Fitting a nanobody to a DUF736 domain-containing protein

This site on a DUF736 domain-containing protein posed a mixed chemical problem. Its strands carried aromatic and aliphatic side chains, while nearby loops were rich in acidic residues. A binder had to cover the nonpolar surface without burying charged groups that lacked a partner.

Target sequence: MADLINFIRFNDNGTLAGNIAALDFDFDITGEELNSTNPKAPVYRLYGVSPRGRKIEVGGIWRQTNQSGEEYLQLTAATPSRAFRANLGKFPGQDDDDLMTVIPWS

Starting nanobody: DVQLVESGGGLVQPGGSLRLSCAASGFTFSRYHMGWFRQAPGKEREFIGAIFRGGGNTYYAVSEKGRFTISRDNSKNTLYLQMNSLRPEDTAVYYCAAQRSILGIRTSSSYDYWGQGTLVTVSS

Here is the predicted structure of the unmutated complex.
């Protein structure tokens, strides 16, 4: 999976790993399941790595509901150049529900 | 054979507490998100809450307002529901359920496996 971009893989221990990428950024992320009583809090907190190798919180994954009442996952992260927003979708051609694609908003 | 078996139901007085267990077998429990539902006589099945496969994130129906706590022990393949401050309107058959997807966590049709249910009766 070293060649994949714009993906999230959920690990069994409540962590995740992935990548977000566009024309103006490309970096790996990690994440941790967040236990919060706030219903507006993200379900995962996301981290990137700074140029000096420090783990930096950059965003999260939220459970959202569209106008039809269907649930989906939204990813939001800070990048060096801009705020990045995406939906998570099923990774094509995979039976592994632990692997999701990152689908940028525009 | 996939099985989910609820236990711990019974008769309890109003204001009392009860802990339900759901024993899982026949699938990799640690890879599944788990939910609790209930169904009172003559009513539709109602979502109570859910817990992600990692155990760190829980989600509850608004109506529960902190009375119920969901936990899981992946080493024992067991899901739990702690119910406190029980009321007569909590009388129902309680079901545990499992799904791989983290989408549709509140929606019964999204769950792949279901238990047979355990009856909880809250009466004086």
């Amino acid at each position: 999976m070293a060649d994949l971009i714009n993906f999230i893989r959920f690990n069994d221990n409540g962590t995740l790993a992935g990548n977000i990428a566009a024309l103006d950024f490309d970096f790996d992320i990690t994440g941790e399941e967040l236990n919060s009583t706030n219903p507006k809090a993200p379900v995962y907190r996301l981290y990137g790595v700074s140029p000096r190798g420090r783990k930096i919180e950059v965003g999260g994954i939220w459970r959202q509901t569209n106008q039809s009442g269907e649930e989906y996952l939204q990813l939001t992260a800070a990048t060096p150049s801009r705020a990045f927003r995406a939906n998570l979708g099923k990774f094509p051609g995979q039976d592994d529900d632990d692997l999701m694609t990152v689908i940028p908003w525009s | 054979d996939v099985q989910l078996v609820e236990s711990g139901g019974g008769l309890v007085q109003p204001g009392g507490s009860l802990r339900l267990s759901c024993a899982a077998s026949g699938f990799t429990f640690s890879r599944y998100h788990m939910g609790w539902f209930r169904q009172a006589p003559g009513k539709e099945r109602e979502f109570i809450g859910a817990i992600f496969r990692g155990g760190g994130n829980t989600y509850y129906a608004v109506s529960e307002k902190g009375r119920f706590t969901i936990s899981r022990d992946n080493s024992k393949n067991t899901l739990y529901l702690q119910m406190n401050s029980l009321r007569p309107e909590d009388t129902a058959v309680y079901y545990c359920a499992a799904q791989r997807s983290i989408l549709g966590i509140r929606t019964s049709s999204s769950y792949d496996y279901w238990g047979q249910g355990t009856l909880v009766t809250v009466s004086s």

All structures and binding effects here were computed and would need confirming by experiment. Residues are numbered sequentially along each chain, not by an antibody scheme, and belong to the binder unless marked as the target's. Each trial was built on and compared with the template, the best design so far.

1. R53V/N57M/S101F changed CDR2 and CDR3. Arg53 had touched target Phe10 and paired with target Asp98, Asn57 had contacted target Glu33 and Val43, and Ser101 had grazed target Asp97. Computed binding went down. No reliable pose emerged, although losing the salt bridge was one plausible cost.

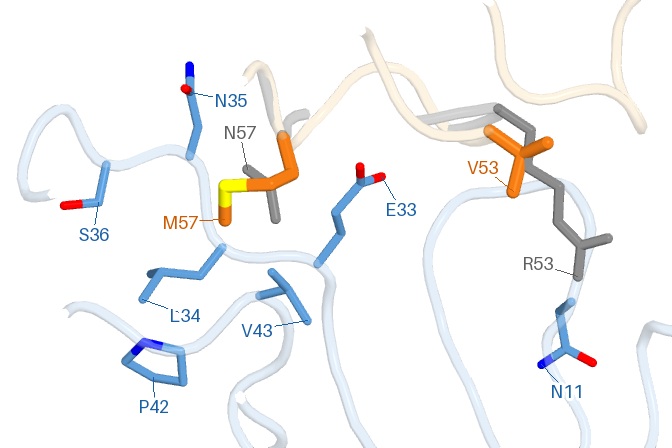
N57M and R53V, with the variant laid onto the template's pose near target Asn11, Glu33 and Val43; old side chains are gray, new ones orange and target residues blue. The close-ups each come from a single predicted structure, whose polar contacts are dashed; only those that persist from model to model count as bonds in the text.

2. N57S/I105L/R106L altered Asn57 again, along with Ile105, which lay against target Arg63, and Arg106, which bonded to target Thr65 and Glu71. The variant ranked lower. Its placement was uncertain, so no single lost contact could be blamed.

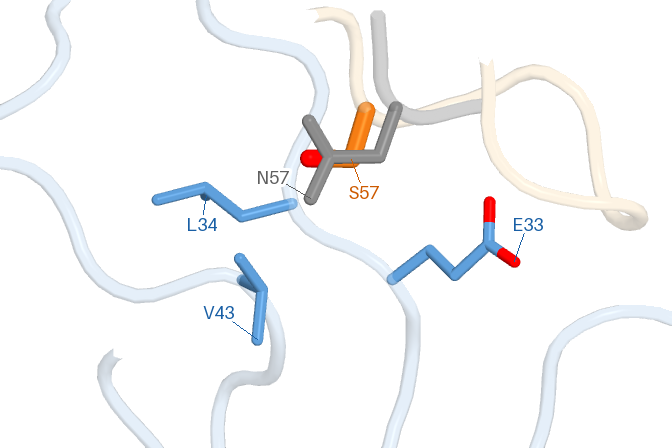
N57S beside target Glu33, Leu34 and Val43.

3. H33Y/R53K/R106S replaced His33 in CDR1, which had no steady contact, and the arginines paired with target Asp98 and Glu71. The combination was predicted to be beneficial and became the template. Lys53 formed salt bridges with both target Asp12 and Asp98, Ser106 hydrogen-bonded to target Glu71, and Tyr33 brushed target Phe10 and Tyr44. These changes may together have outweighed the contacts lost at positions 57, 102 and 106.

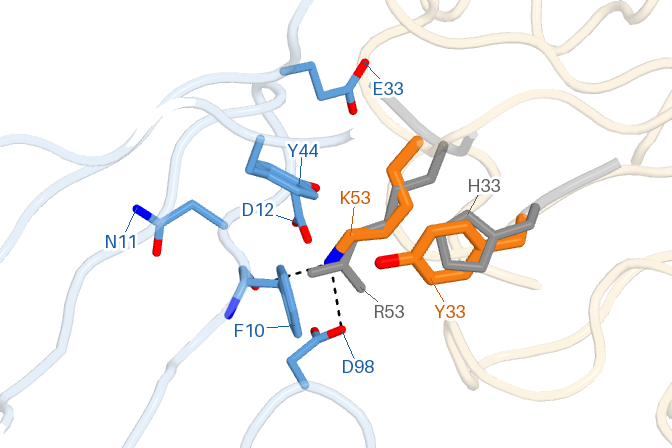
R53K and H33Y among target Phe10, Asp12, Tyr44 and Asp98.

4. Y33N/G56A/S106H changed the lightly engaged Tyr33, Gly56, whose backbone bonded to target Glu33, and Ser106, the partner of target Glu71. Computed binding went down sharply. With no dependable pose, crowding of the glycine-rich CDR2 turn remained only one possible cause.

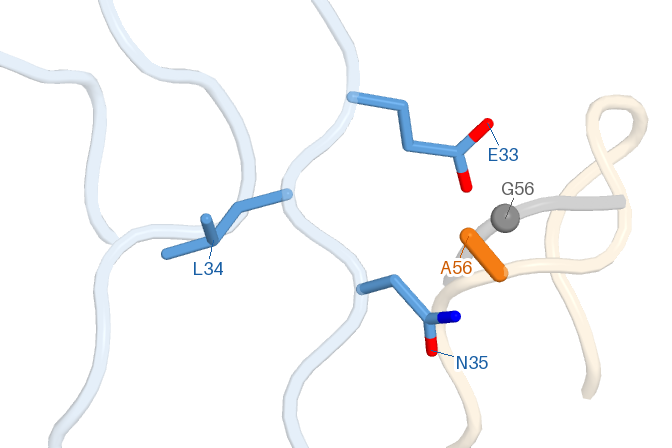
G56A near target Glu33, Leu34 and Asn35.

5. F52K/G55H/Y59D acted around CDR2. Phe52 had rested against target Glu33, Val43 and Tyr44, the Gly55 backbone had bonded to target Glu33, and Tyr59 had leaned on target Arg63. The variant was far inferior by the score. It could not be placed reliably, but trading two contacting rings for charges probably sacrificed packing.

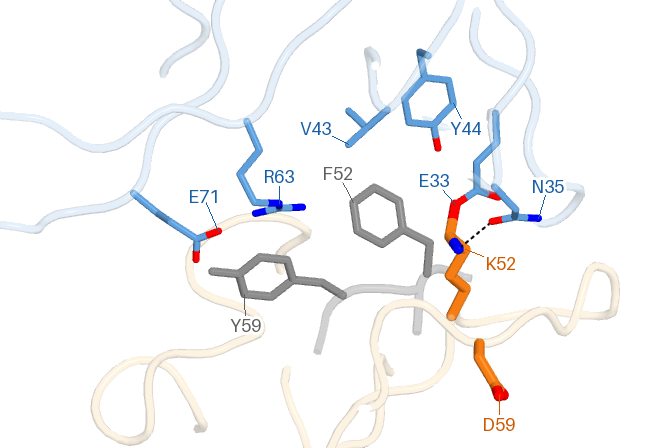
F52K and Y59D with target Glu33, Val43, Tyr44 and Arg63.

6. N57A shortened a CDR2 residue that had touched target Val43 and hydrogen-bonded with target Glu33 and Leu34. Computed binding went up substantially, and the edit entered the template. Ala57 kept its backbone bond to target Glu33 and packed against that residue. Lys53 settled against target Phe10, while Gly56 and Ser106 gained backbone bonds to target Asn35 and Glu71, respectively. The small methyl group may have let the loop seat more closely.

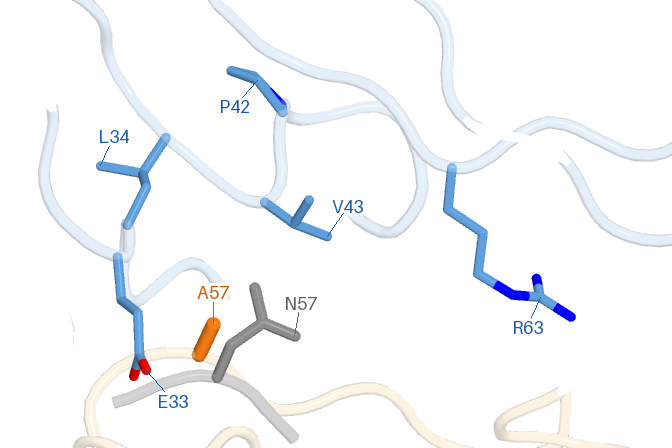
N57A beside target Glu33, Leu34 and Val43.

7. F52R put a flexible cation in place of the ring lying on target Glu33, Val43 and Tyr44. It was predicted to be strongly deleterious. Arg52 gained a salt bridge to target Glu33 and a hydrogen bond to target Tyr44, but the pose shifted and Lys53 lost its hold on target Phe10. The new polar contacts apparently could not replace the ring's fit.

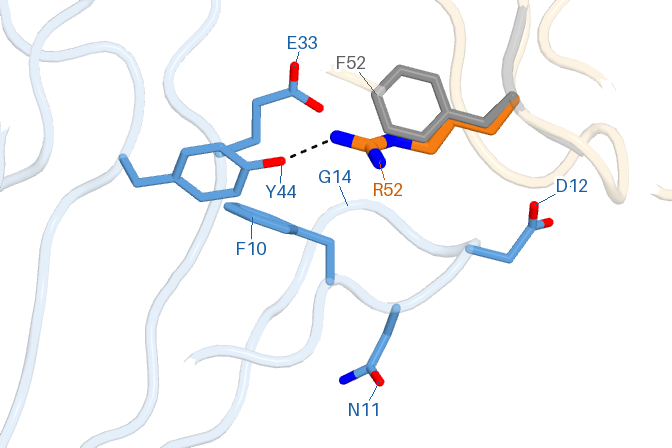
F52R near target Asp12, Glu33 and Tyr44, with the old binder laid onto the new pose.

8. Y33P/I102Y changed two neighbors of target Phe10, with Ile102 also touching target Leu73. The design ranked far lower and had no trustworthy pose. Proline may have distorted CDR1, or tyrosine may have been too bulky at 102.

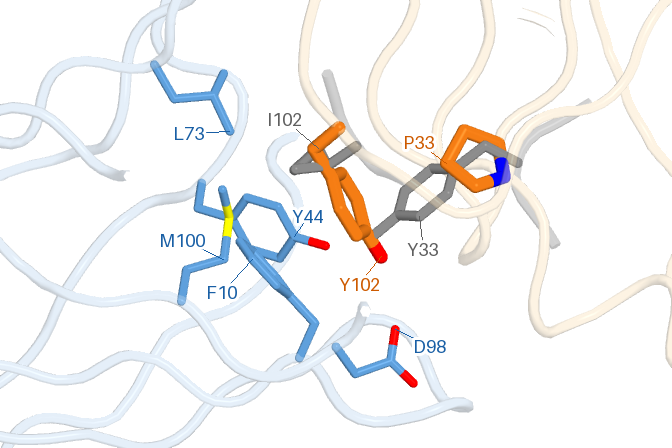
I102Y and Y33P around target Phe10, Tyr44 and Leu73.

9. Y33H/I105L/S106R restored two starting residues and reshaped Ile105, which rested on target Arg63. Tyr33 had skimmed target Phe10 and Tyr44, and Ser106 had bonded to target Arg63 and Glu71. Computed binding went down steeply. No clear pose explained this, though it was consistent with undoing part of trial 3.

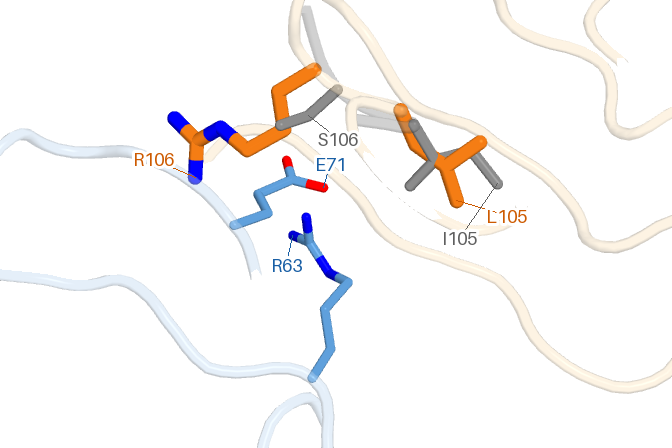
S106R and I105L beside target Arg63 and Glu71.

10. Y33F removed only the hydroxyl from a ring in faint contact with target Phe10 and Tyr44. The edit was predicted to be very damaging. Phe33 made no steady contact, Lys53 lost its packing on target Phe10 and its salt bridge to target Asp12, and Leu103 left target Tyr72. The hydroxyl may therefore have helped indirectly, by positioning other interface residues.

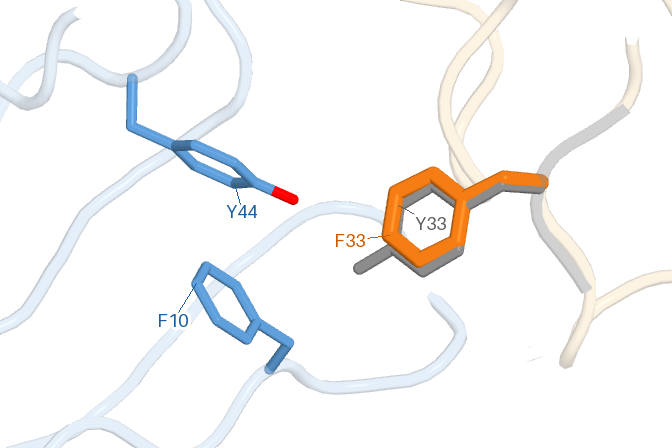
Y33F near target Phe10 and Tyr44.

11. K53R kept the charge of a lysine that contacted target Phe10 and bridged target Asp12 and Asp98. The variant ranked much lower. Arg53 added a bond to the backbone of target Asn11 but lacked the bridge to target Asp12, and Ala57 lost packing on target Glu33. Lysine's compact charged tip seemed better suited to reaching both aspartates.

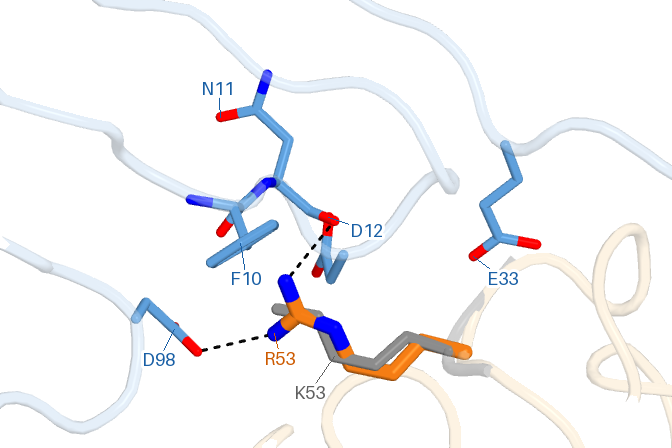
K53R among target Phe10, Asn11, Asp12 and Asp98.

12. I102E/L103I altered the nonpolar stretch of CDR3, where Ile102 met target Phe10 and Leu73, and Leu103 met target Tyr72, Leu73 and Met100. The pair was predicted to be highly deleterious. The pose was unresolved, but stripping water from a carboxylate against this greasy surface would probably be costly.

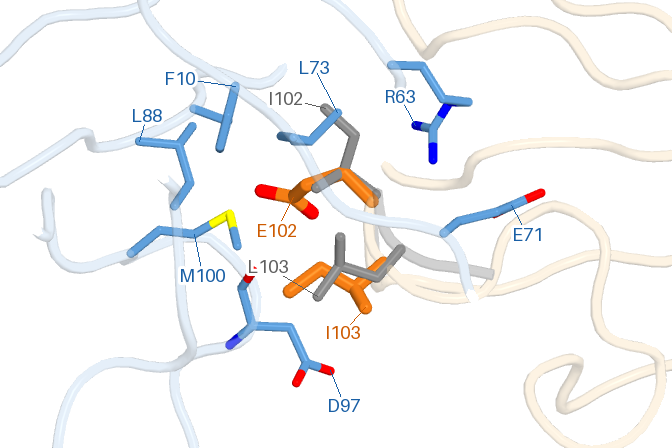
I102E and L103I with target Phe10, Leu73 and Met100.

13. I102F/G104N enlarged Ile102, beside target Phe10 and Leu73, and Gly104, whose backbone bonded to target Glu71. By the score, the result was markedly inferior. Phe102 lay against target Arg63, Glu71, Tyr72 and Leu73, and Asn104 contacted target Glu70 and Glu71. Neither Phe102 nor Lys53 packed against target Phe10, a loss that may have outweighed the additions.

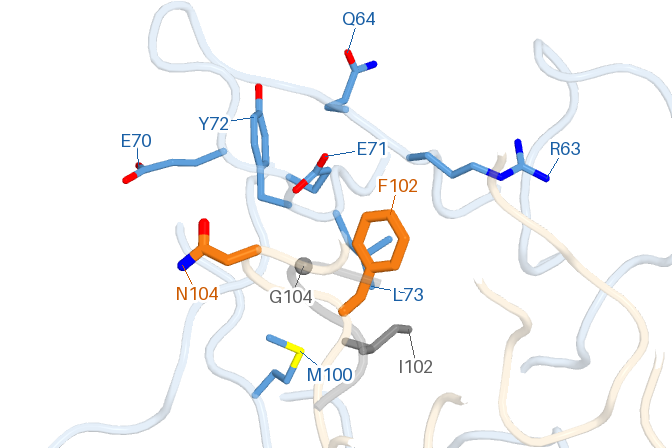
I102F and G104N near target Arg63, Glu70, Glu71, Tyr72 and Leu73.

14. G54N/I105V added a side chain at Gly54, a backbone partner of target Glu33, and trimmed Ile105 where it met target Arg63. Computed binding went far down. Without a credible pose, strain in the turn could not be distinguished from lost packing.

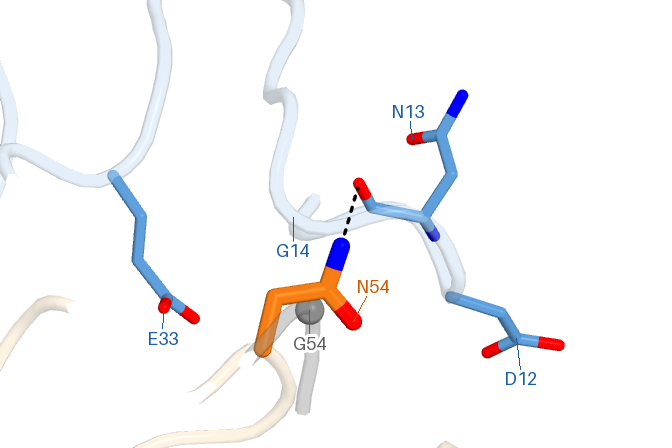
G54N beside target Asp12, Asn13, Gly14 and Glu33.

15. G54R/Y59D/R100S changed the same glycine, Tyr59 on target Arg63, and Arg100, which touched target Asp97 and paired with target Asp98. The set was predicted to be severely damaging. Its binding geometry was uncertain, though removing both a ring contact and a salt bridge could have contributed.

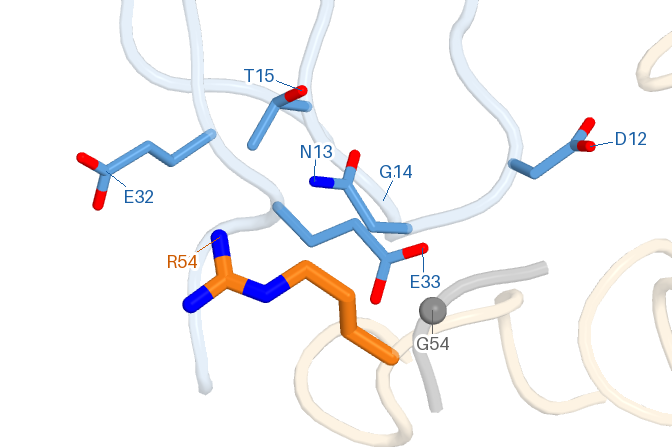
G54R near target Asp12, Asn13, Glu32 and Glu33.

16. F52S/G104E removed the ring over target Glu33, Val43 and Tyr44 and replaced the glycine bonded to target Glu71. This design ranked far lower. Ser52 hydrogen-bonded to target Glu33, Glu104 hardly reached target Glu71, and Lys53 lost contact with target Phe10 and Glu33. Lost packing and repulsion between glutamates were both plausible causes.

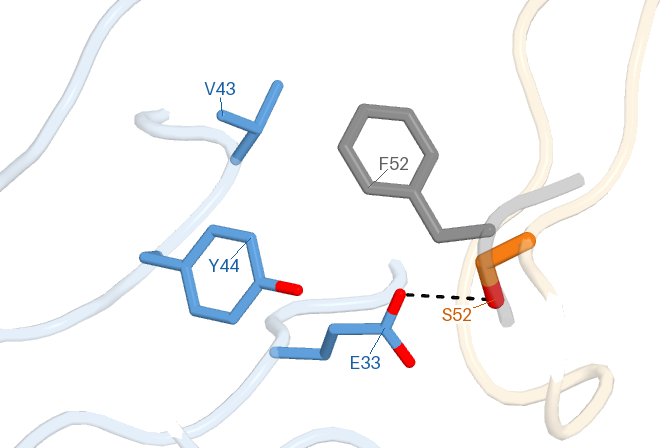
F52S with target Glu33, Val43 and Tyr44.

17. F52T exchanged the same ring, on target Glu33, Val43 and Tyr44, for a small branched alcohol. Computed binding went down heavily. The pose shifted, Thr52 bonded to target Asp12, and Lys53 came away from target Phe10. As in trial 7, the ring appeared to have held CDR2 in register.

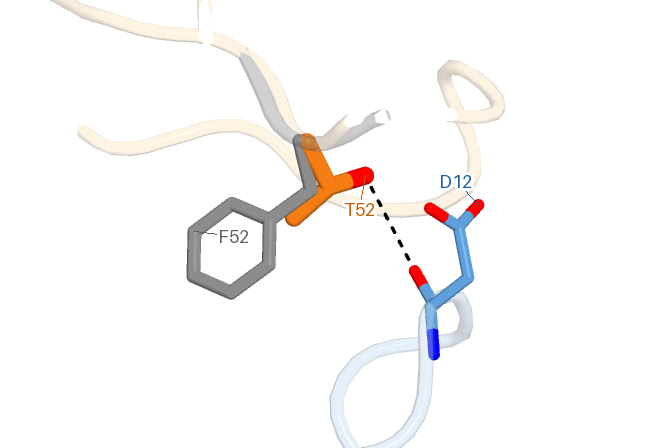
F52T beside target Asp12, with the old binder laid onto the new pose.

18. F52Y/G104Q added a hydroxyl to the ring on target Glu33, Val43 and Tyr44, and an amide side chain to the glycine bonded to target Glu71. The variant was far superior by the score and became the template. Tyr52 kept the packing and gained a hydrogen bond to target Arg63, as did the Ile102 backbone. Gln104 bonded to the backbone of target Glu71, although Leu103 left target Tyr72 and Leu73. Adding polar contacts while preserving the ring probably helped, but neither edit was tested alone.

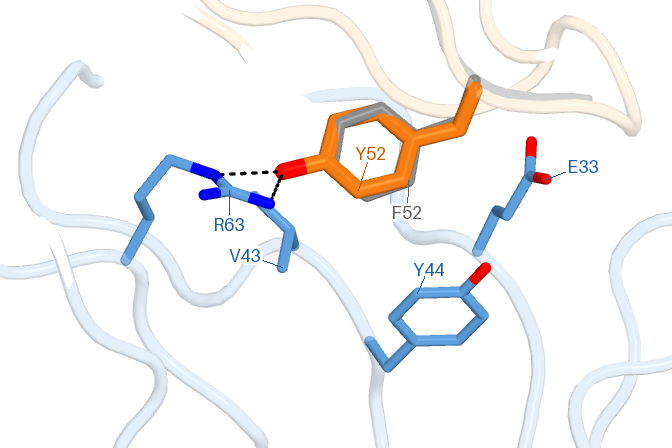
F52Y among target Glu33, Val43, Tyr44 and Arg63.

The best design came from trial 18. It carried H33Y/F52Y/R53K/N57A/G104Q/R106S and ranked far higher than the start in predicted binding.

Final sequence: DVQLVESGGGLVQPGGSLRLSCAASGFTFSRYYMGWFRQAPGKEREFIGAIYKGGGATYYAVSEKGRFTISRDNSKNTLYLQMNSLRPEDTAVYYCAAQRSILQISTSSSYDYWGQGTLVTVSS

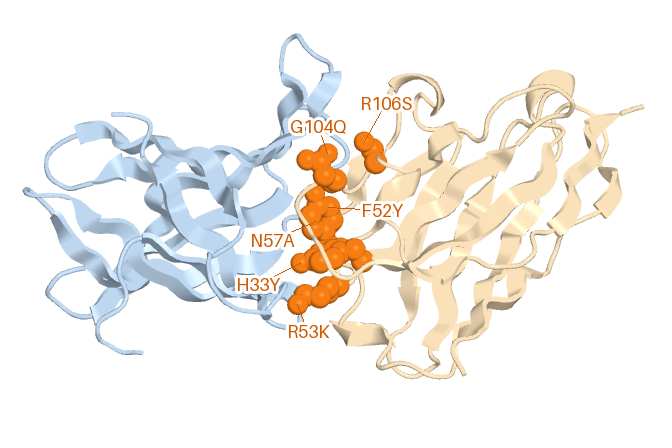
The whole final complex, with the target pale blue, the binder pale orange and side chains that differ from the start as orange spheres.

Around CDR2, the predictions favored an aromatic ring at 52 over target Val43 and Tyr44, with tyrosine also able to reach target Arg63. They preferred lysine at 53, touching target Phe10 and pairing with target Asp12 and Asp98, and alanine at 57. Glycines 54 to 56 offered backbone bonds to target Glu33, and Tyr59 covered target Arg63. In CDR1, tyrosine was favored over phenylalanine at 33 despite its scant direct contact.

In CDR3, the favored design had Arg100 against target Asp98, aliphatic side chains at 102, 103 and 105, and neutral polar residues at 104, 106 and 107 bonding to target Glu71. These preferences were less certain, because every CDR3 edit came with others. The predictions argued most clearly against removing the ring at 52, restoring arginine at 53 or dropping the hydroxyl at 33, and more tentatively against enlarging glycines 54 to 56 or putting an acid or a ring at 102. New contacts were a poor trade whenever packing on target Phe10 was lost.